Q: What surface of the target does this nanobody cover?

A: It lies across a strand and the neighbouring helices of a flavodoxin domain-containing protein from Chitinophaga. All structures and outcomes here are computed rather than measured, with each change judged from a predicted interface.

Q: Here is the target: MHGIILYKSKYGATRQYATWLSEALQLPATDAEQVTTAQLAAADFLVLGSSIYIGKLMMKQWLEQHMAVLANKPLFLFLVTATRGDDKQEKLNGYIQHNVPAALLRGIHPYFFPGRICYPKLSVIDKLKIRLGSAVARLCRKPLNISDFDLVQESNTTALVKDIQQFSNHLS

And the starting nanobody: QLQLVESGGGLVQAGGSLRLSCTASGSTVRMGWFRQGPGKEREFVAVIVVSIGWTYYVDSVKGRFTISRDNAKNTLYLQMNSLKSEDTAVYYCAANRYYGRDFDYWGKGTRVTVSS

The two are predicted to dock like this:
């Protein structure tokens, strides 16, 4: 059973999760922009990791470009998000619905992992976008806590690792 | 040889509620509901991924229908509230035994009729 881990990330948390998954599953992991057509064609399944940045998936354009190949393969999707606290599953489902091509939606296996934002390392424009998002969240009574935002842990991958191992073993 | 048996269909007035059930004869990784109205193609209604409880609904039923599962009984449910005449259809249970893109196993369906 041959699988590939592909990720698209702005701030590194998605790559860290991809590294932990690669080690646990013994699968290659690479940036989605660096994968070859031959690697995609040869893969029996894909693990796709994307960060969510201000309501948009970093992997959105890549998904749109490769939709024909993706629709024919089992997909495990993990999303790394700053969304937390009182947010309901519906908000996270909304991110998937608005960003994943419709042809893929009913066949995906999504997982949501906590992310991190290192505020001092953000560009000025990104800091402004986050502050605007915080203002909107306050108006909707959904506060965004920027100052204590690093919940990235290897243990967050356990359910996805288990599910992929069960999937892979069933095909042996 | 996974078998899916639906039940709970019937006649109900618009605005009413109905609960469909589907019992699977073996383990599943994903289950869902489809429906086929008179003179229409079969359409997707809702899906649940068993291991993590993730759900997805077609837009026309969001907020009215709820998919859920009883793991101990290996039984899938569809709670249908605020029913409309357009919901009149044969409802089919579908499932996979293994992760995959398409559903491999289908029930024979249960009829739901919504009267004005």

Numbering runs sequentially along each chain, with no antibody scheme. Calling the best design so far the reference, how does V49W, in the binder's CDR2 loop, fare in the first round?

A: It ranks about the same, so V49 stays. Valine rests against target H109, while tryptophan also reaches I108 and P110 and hydrogen-bonds to H109. Binder W54 loses its contact with I108, which may cancel the gain.

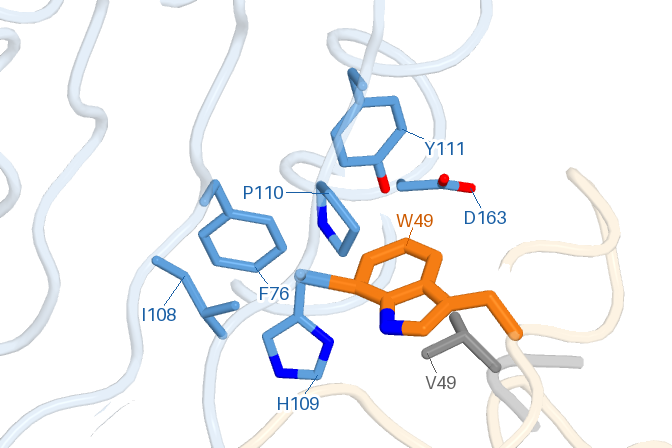
V49W, with the old side chain in gray, the new in orange, and target residues including I108, H109 and P110 in blue. Dashes in these pictures mark polar contacts in a single prediction; the discussion ignores those that don't recur across predictions.

Q: What about V47D, at the start of CDR2?

A: That ranks lower. Valine only grazes target R106, and although aspartate could in principle pair with arginine, the variant has no reliably predicted placement.

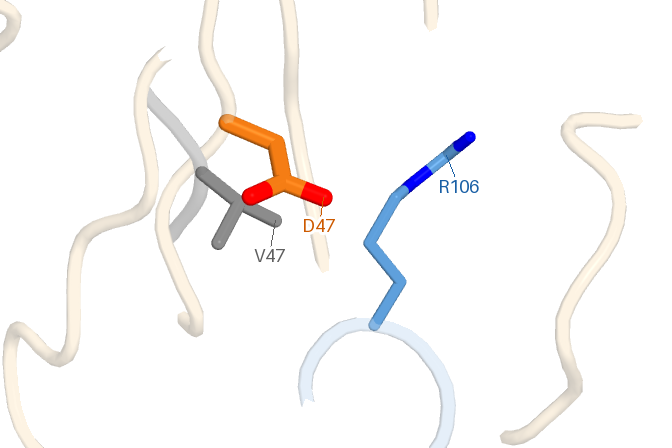
V47D beside target R106.

Q: And R30M, in CDR1?

A: It also ranks lower. The arginine hydrogen-bonds to the backbone of target R106, which methionine's side chain cannot do. That loss may be why the variant's placement is uncertain.

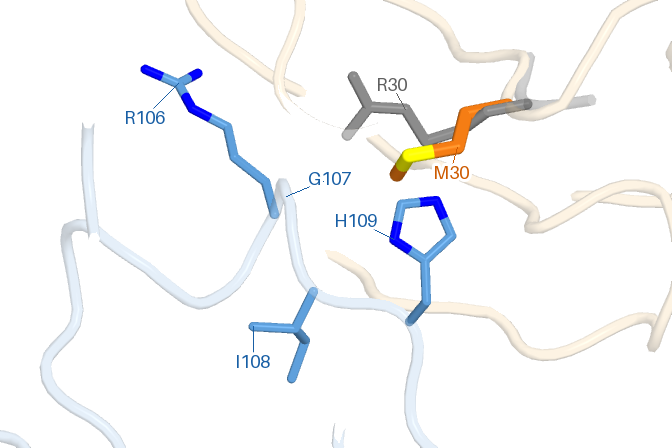
R30M, laid onto the earlier design's pose, near target R106, G107 and H109.

Q: What does Y99H do in CDR3?

A: It ranks higher and becomes the reference. Histidine keeps tyrosine's contacts with target F76, H109 and F167, adds D163, and hydrogen-bonds to H109 through its backbone. Binder R30 also gains a bond to the target's G107 backbone and contact with G107 and H109. The smaller ring may let both loops settle closer.

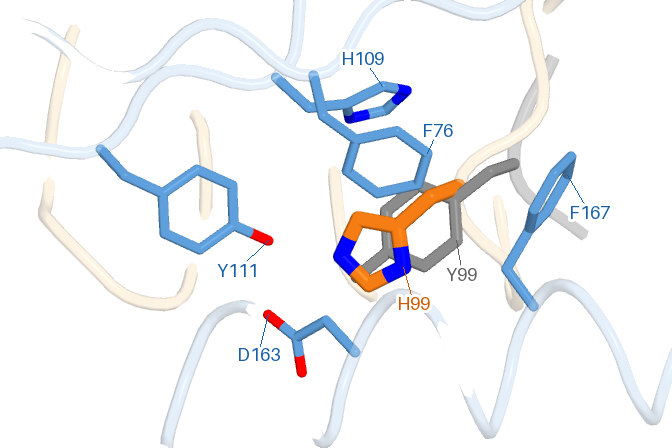
Y99H among target F76, H109, D163 and F167.

Q: How does V49T compare?

A: The design ranks higher, so T49 joins H99 in the reference. By this round valine lies against target P110, and threonine does likewise. It adds a hydroxyl at similar size, but the contacts don't explain the gain.

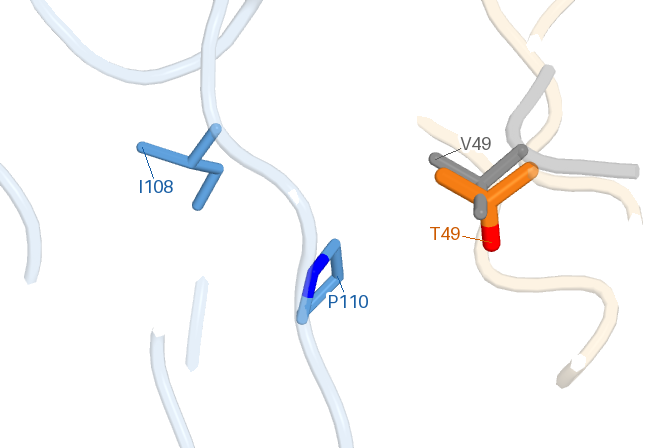
V49T near target I108 and P110.

Q: What happens with R101W, in CDR3?

A: It ranks far lower. Arginine bonds to the backbone of target A71 and lies along A71 to P74. Tryptophan bonds to N72 instead, leaves P74 and reaches L104 and G107. Binder T49 loses target P110, and H99 loses its backbone bond to H109, suggesting that the bulky ring disturbs the wider fit.

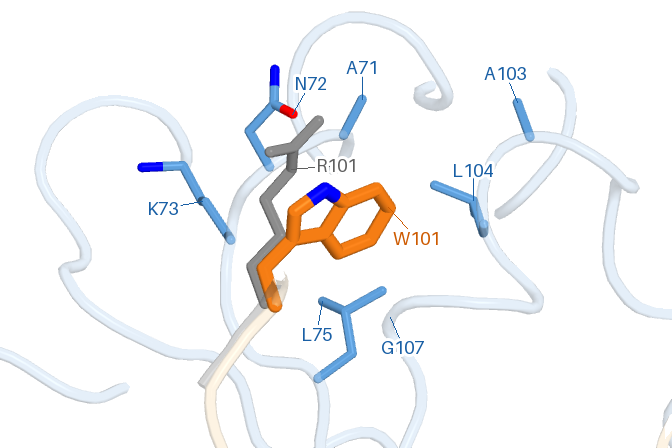
R101W with target A71, N72, K73, L104 and G107.

Q: And S51M, in CDR2?

A: This ranks far lower too. Serine just brushes target Y111, and methionine finds no consistent partner. The long side chain may not fit there, though the contacts leave the size of the drop unexplained.

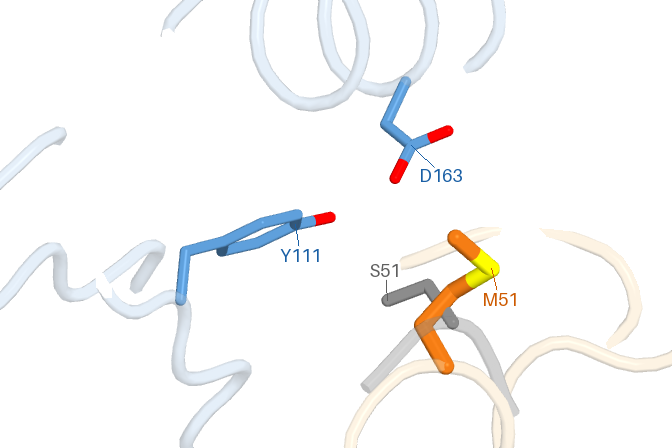
S51M near target Y111 and D163.

Q: What comes of H99W?

A: The variant ranks far lower. Tryptophan still meets target F76 and H109 and adds I108, but gives up D163, F167 and the hydrogen bonds that H99 now makes to H109 and Y111. Although binder V47 gains target R106, binder R30 and T49 both lose contacts. The double ring is probably too large.

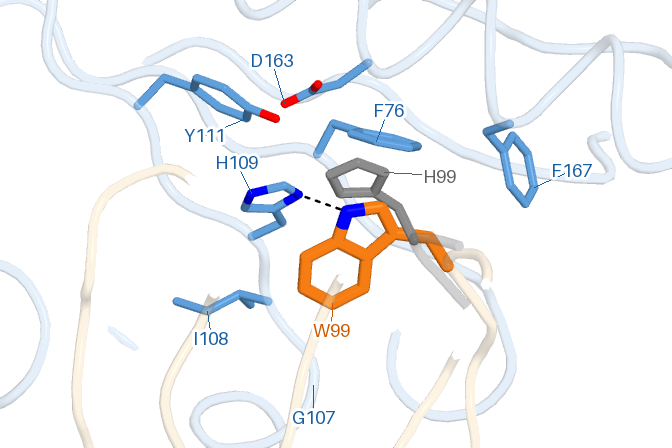
H99W among target F76, I108, H109, Y111 and F167.

Q: How about S51D?

A: It ranks lower. Replacing neutral serine puts a negative charge near target D163, so repulsion is a likely cause. Binder R101 also ends up near the similarly positive target R106, and binder R30 loses its bond to G107.

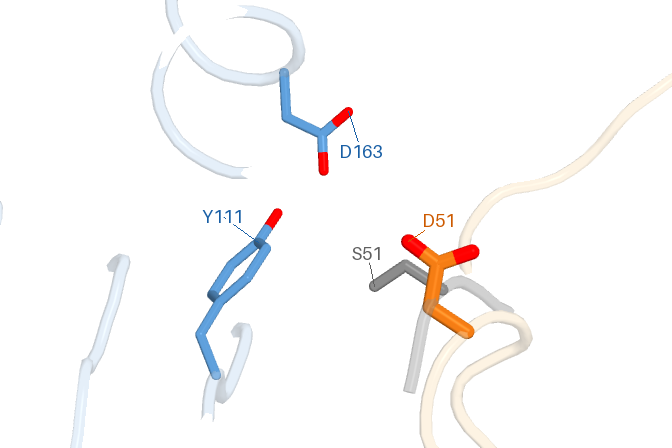
S51D beside target Y111 and D163.

Q: Where does R30H rank?

A: Far lower than the reference. Histidine keeps the contact with target H109 but loses arginine's bonds to the R106 and G107 backbone, presumably for lack of reach. Binder T49 also loses target P110, while R101 gains a bond to the target's A103 backbone.

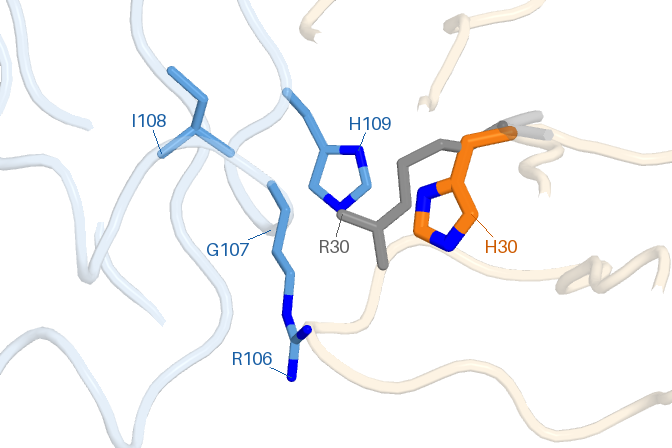
R30H with target R106, G107 and H109.

Q: And the round with S51A?

A: It ranks higher, and A51 is carried forward with T49 and H99. Where serine only skims target Y111, alanine sits against it. A small nonpolar methyl group seems to suit that aromatic neighbour, and it brings no charge toward D163.

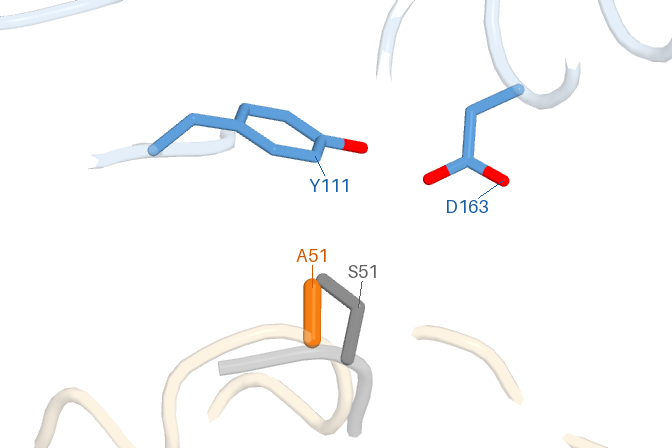
S51A beside target Y111 and D163.

Q: What does R30S give?

A: A design that ranks far lower and cannot be placed with confidence. Serine can hydrogen-bond, but it is probably too short to replace arginine's reach past target H109 to the R106 and G107 backbone.

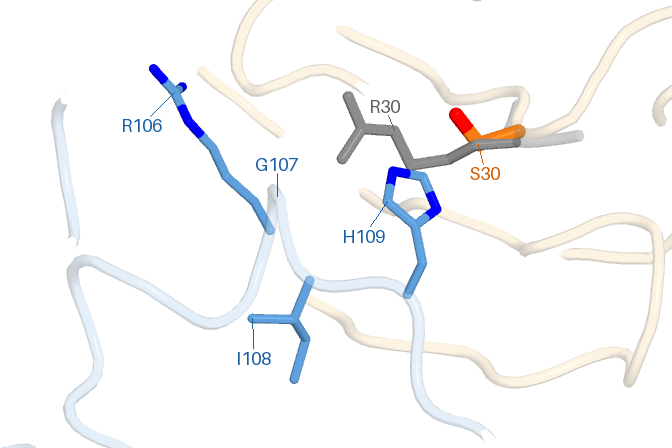
R30S near target R106, G107 and H109.

Q: How does H99M fare?

A: It ranks far lower. Methionine retains target F76, H109 and D163 but loses F167 and the bonds to H109 and Y111. Binder R30 lets go of target G107, and A51 of Y111. Taken with tyrosine and tryptophan, this suggests that the site favors histidine's combination of compactness and polarity.

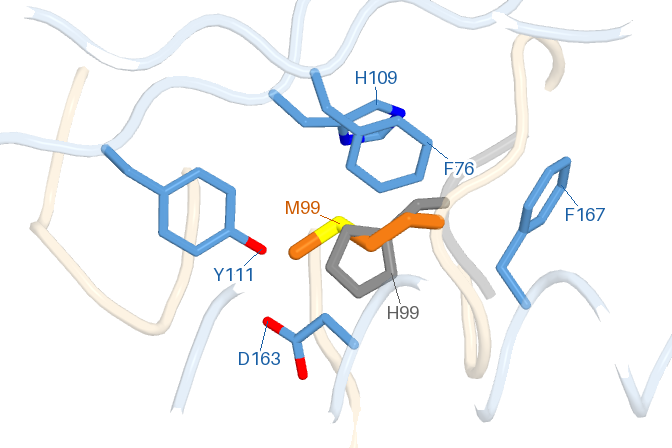
H99M among target F76, H109, Y111, D163 and F167.

Q: What about its neighbour, with Y98A?

A: That change ranks far lower as well. Both side chains touch target H170, but alanine offers much less surface, and binder A51 loses its contact with Y111. The tyrosine ring may brace the binder against the helix carrying H170.

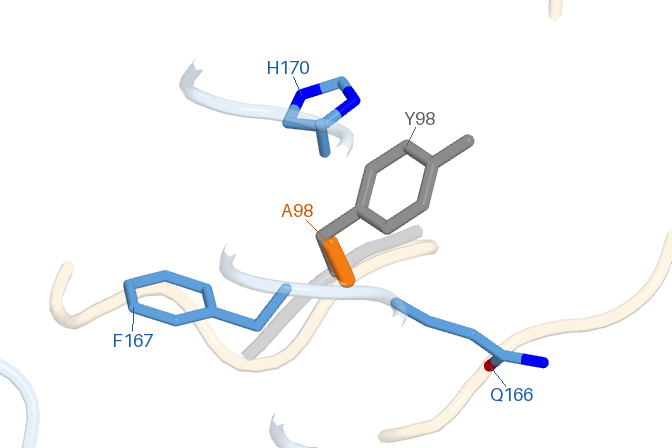
Y98A near target Q166, F167 and H170.

Q: And R97E, in the same loop?

A: The rank is essentially unchanged, and the reference keeps R97. Neither side chain makes a lasting contact with the target, which may be why reversing the charge matters so little.

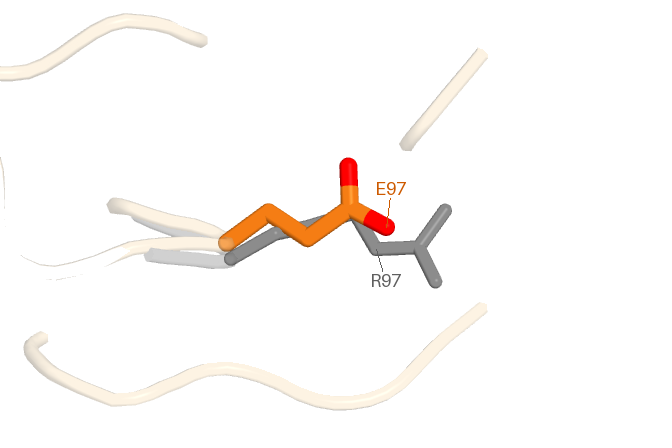
R97E, with no target residue close enough to draw.

Q: What does I52V do in CDR2?

A: It ranks about level, so I52 stays. The shorter valine holds on to target P110 and F112 but drops Y111 and the bond from its own backbone to Q89. The remaining hydrophobic contact appears to be enough.

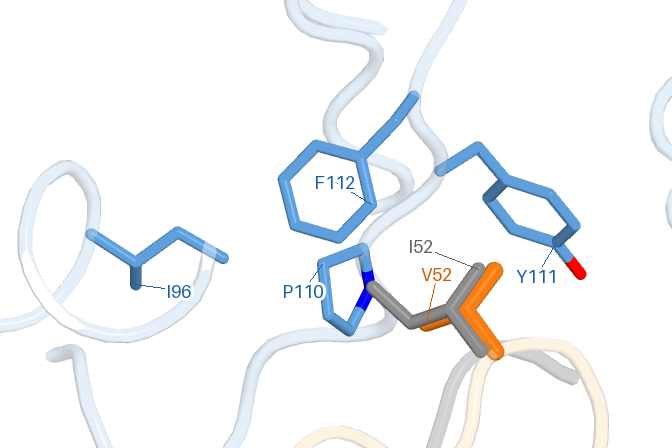
I52V with target P110, Y111 and F112.

Q: And A51L?

A: Leucine ranks far lower. It touches target Y111 as alanine does, but binder I52 loses its own contact there. The larger side chain may crowd its neighbour away, consistent with methionine's poor showing at this position.

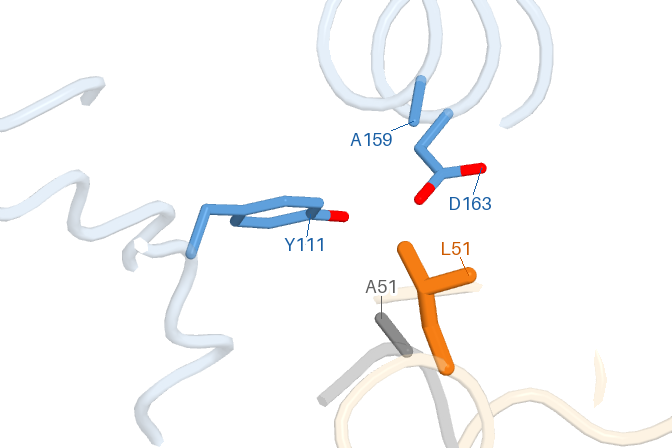
A51L near target Y111, A159 and D163.

Q: Which design is best overall?

A: V49T/S51A/Y99H, which ranks far higher than the start and has a moderately confident predicted interface.

Its sequence is: QLQLVESGGGLVQAGGSLRLSCTASGSTVRMGWFRQGPGKEREFVAVITVAIGWTYYVDSVKGRFTISRDNAKNTLYLQMNSLKSEDTAVYYCAANRYHGRDFDYWGKGTRVTVSS

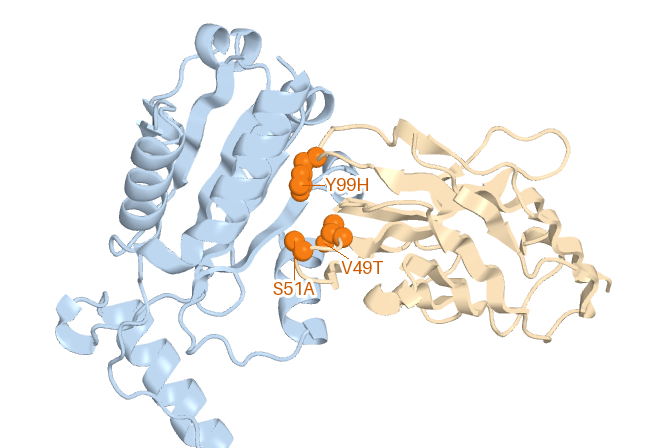
The final complex, with the target pale blue, the binder pale orange and the V49T/S51A/Y99H side chains as orange spheres.

Q: So what does this target want from a binder?

A: The predictions favor a close fit around the target strand from H109 to F112, with hydrogen bonds to nearby backbone. On the binder, that means a compact, polar histidine at 99 and long arginines at 30 and 101, the first reaching target R106 and G107 and the second A71. They also favor tyrosine at 98 against target H170, a small alanine at 51 against Y111, and isoleucine or valine at 52. Threonine is preferred at 49, for unclear reasons. Binder F44, W54 and Y56 add aromatic contacts, though no round tests them.

The predictions disfavor bulk at binder position 51, tryptophan at 99 or 101, aspartate at 47 or 51, and trimming Y98 to alanine. They also count against replacements that give up the hydrogen bonds of R30 or H99.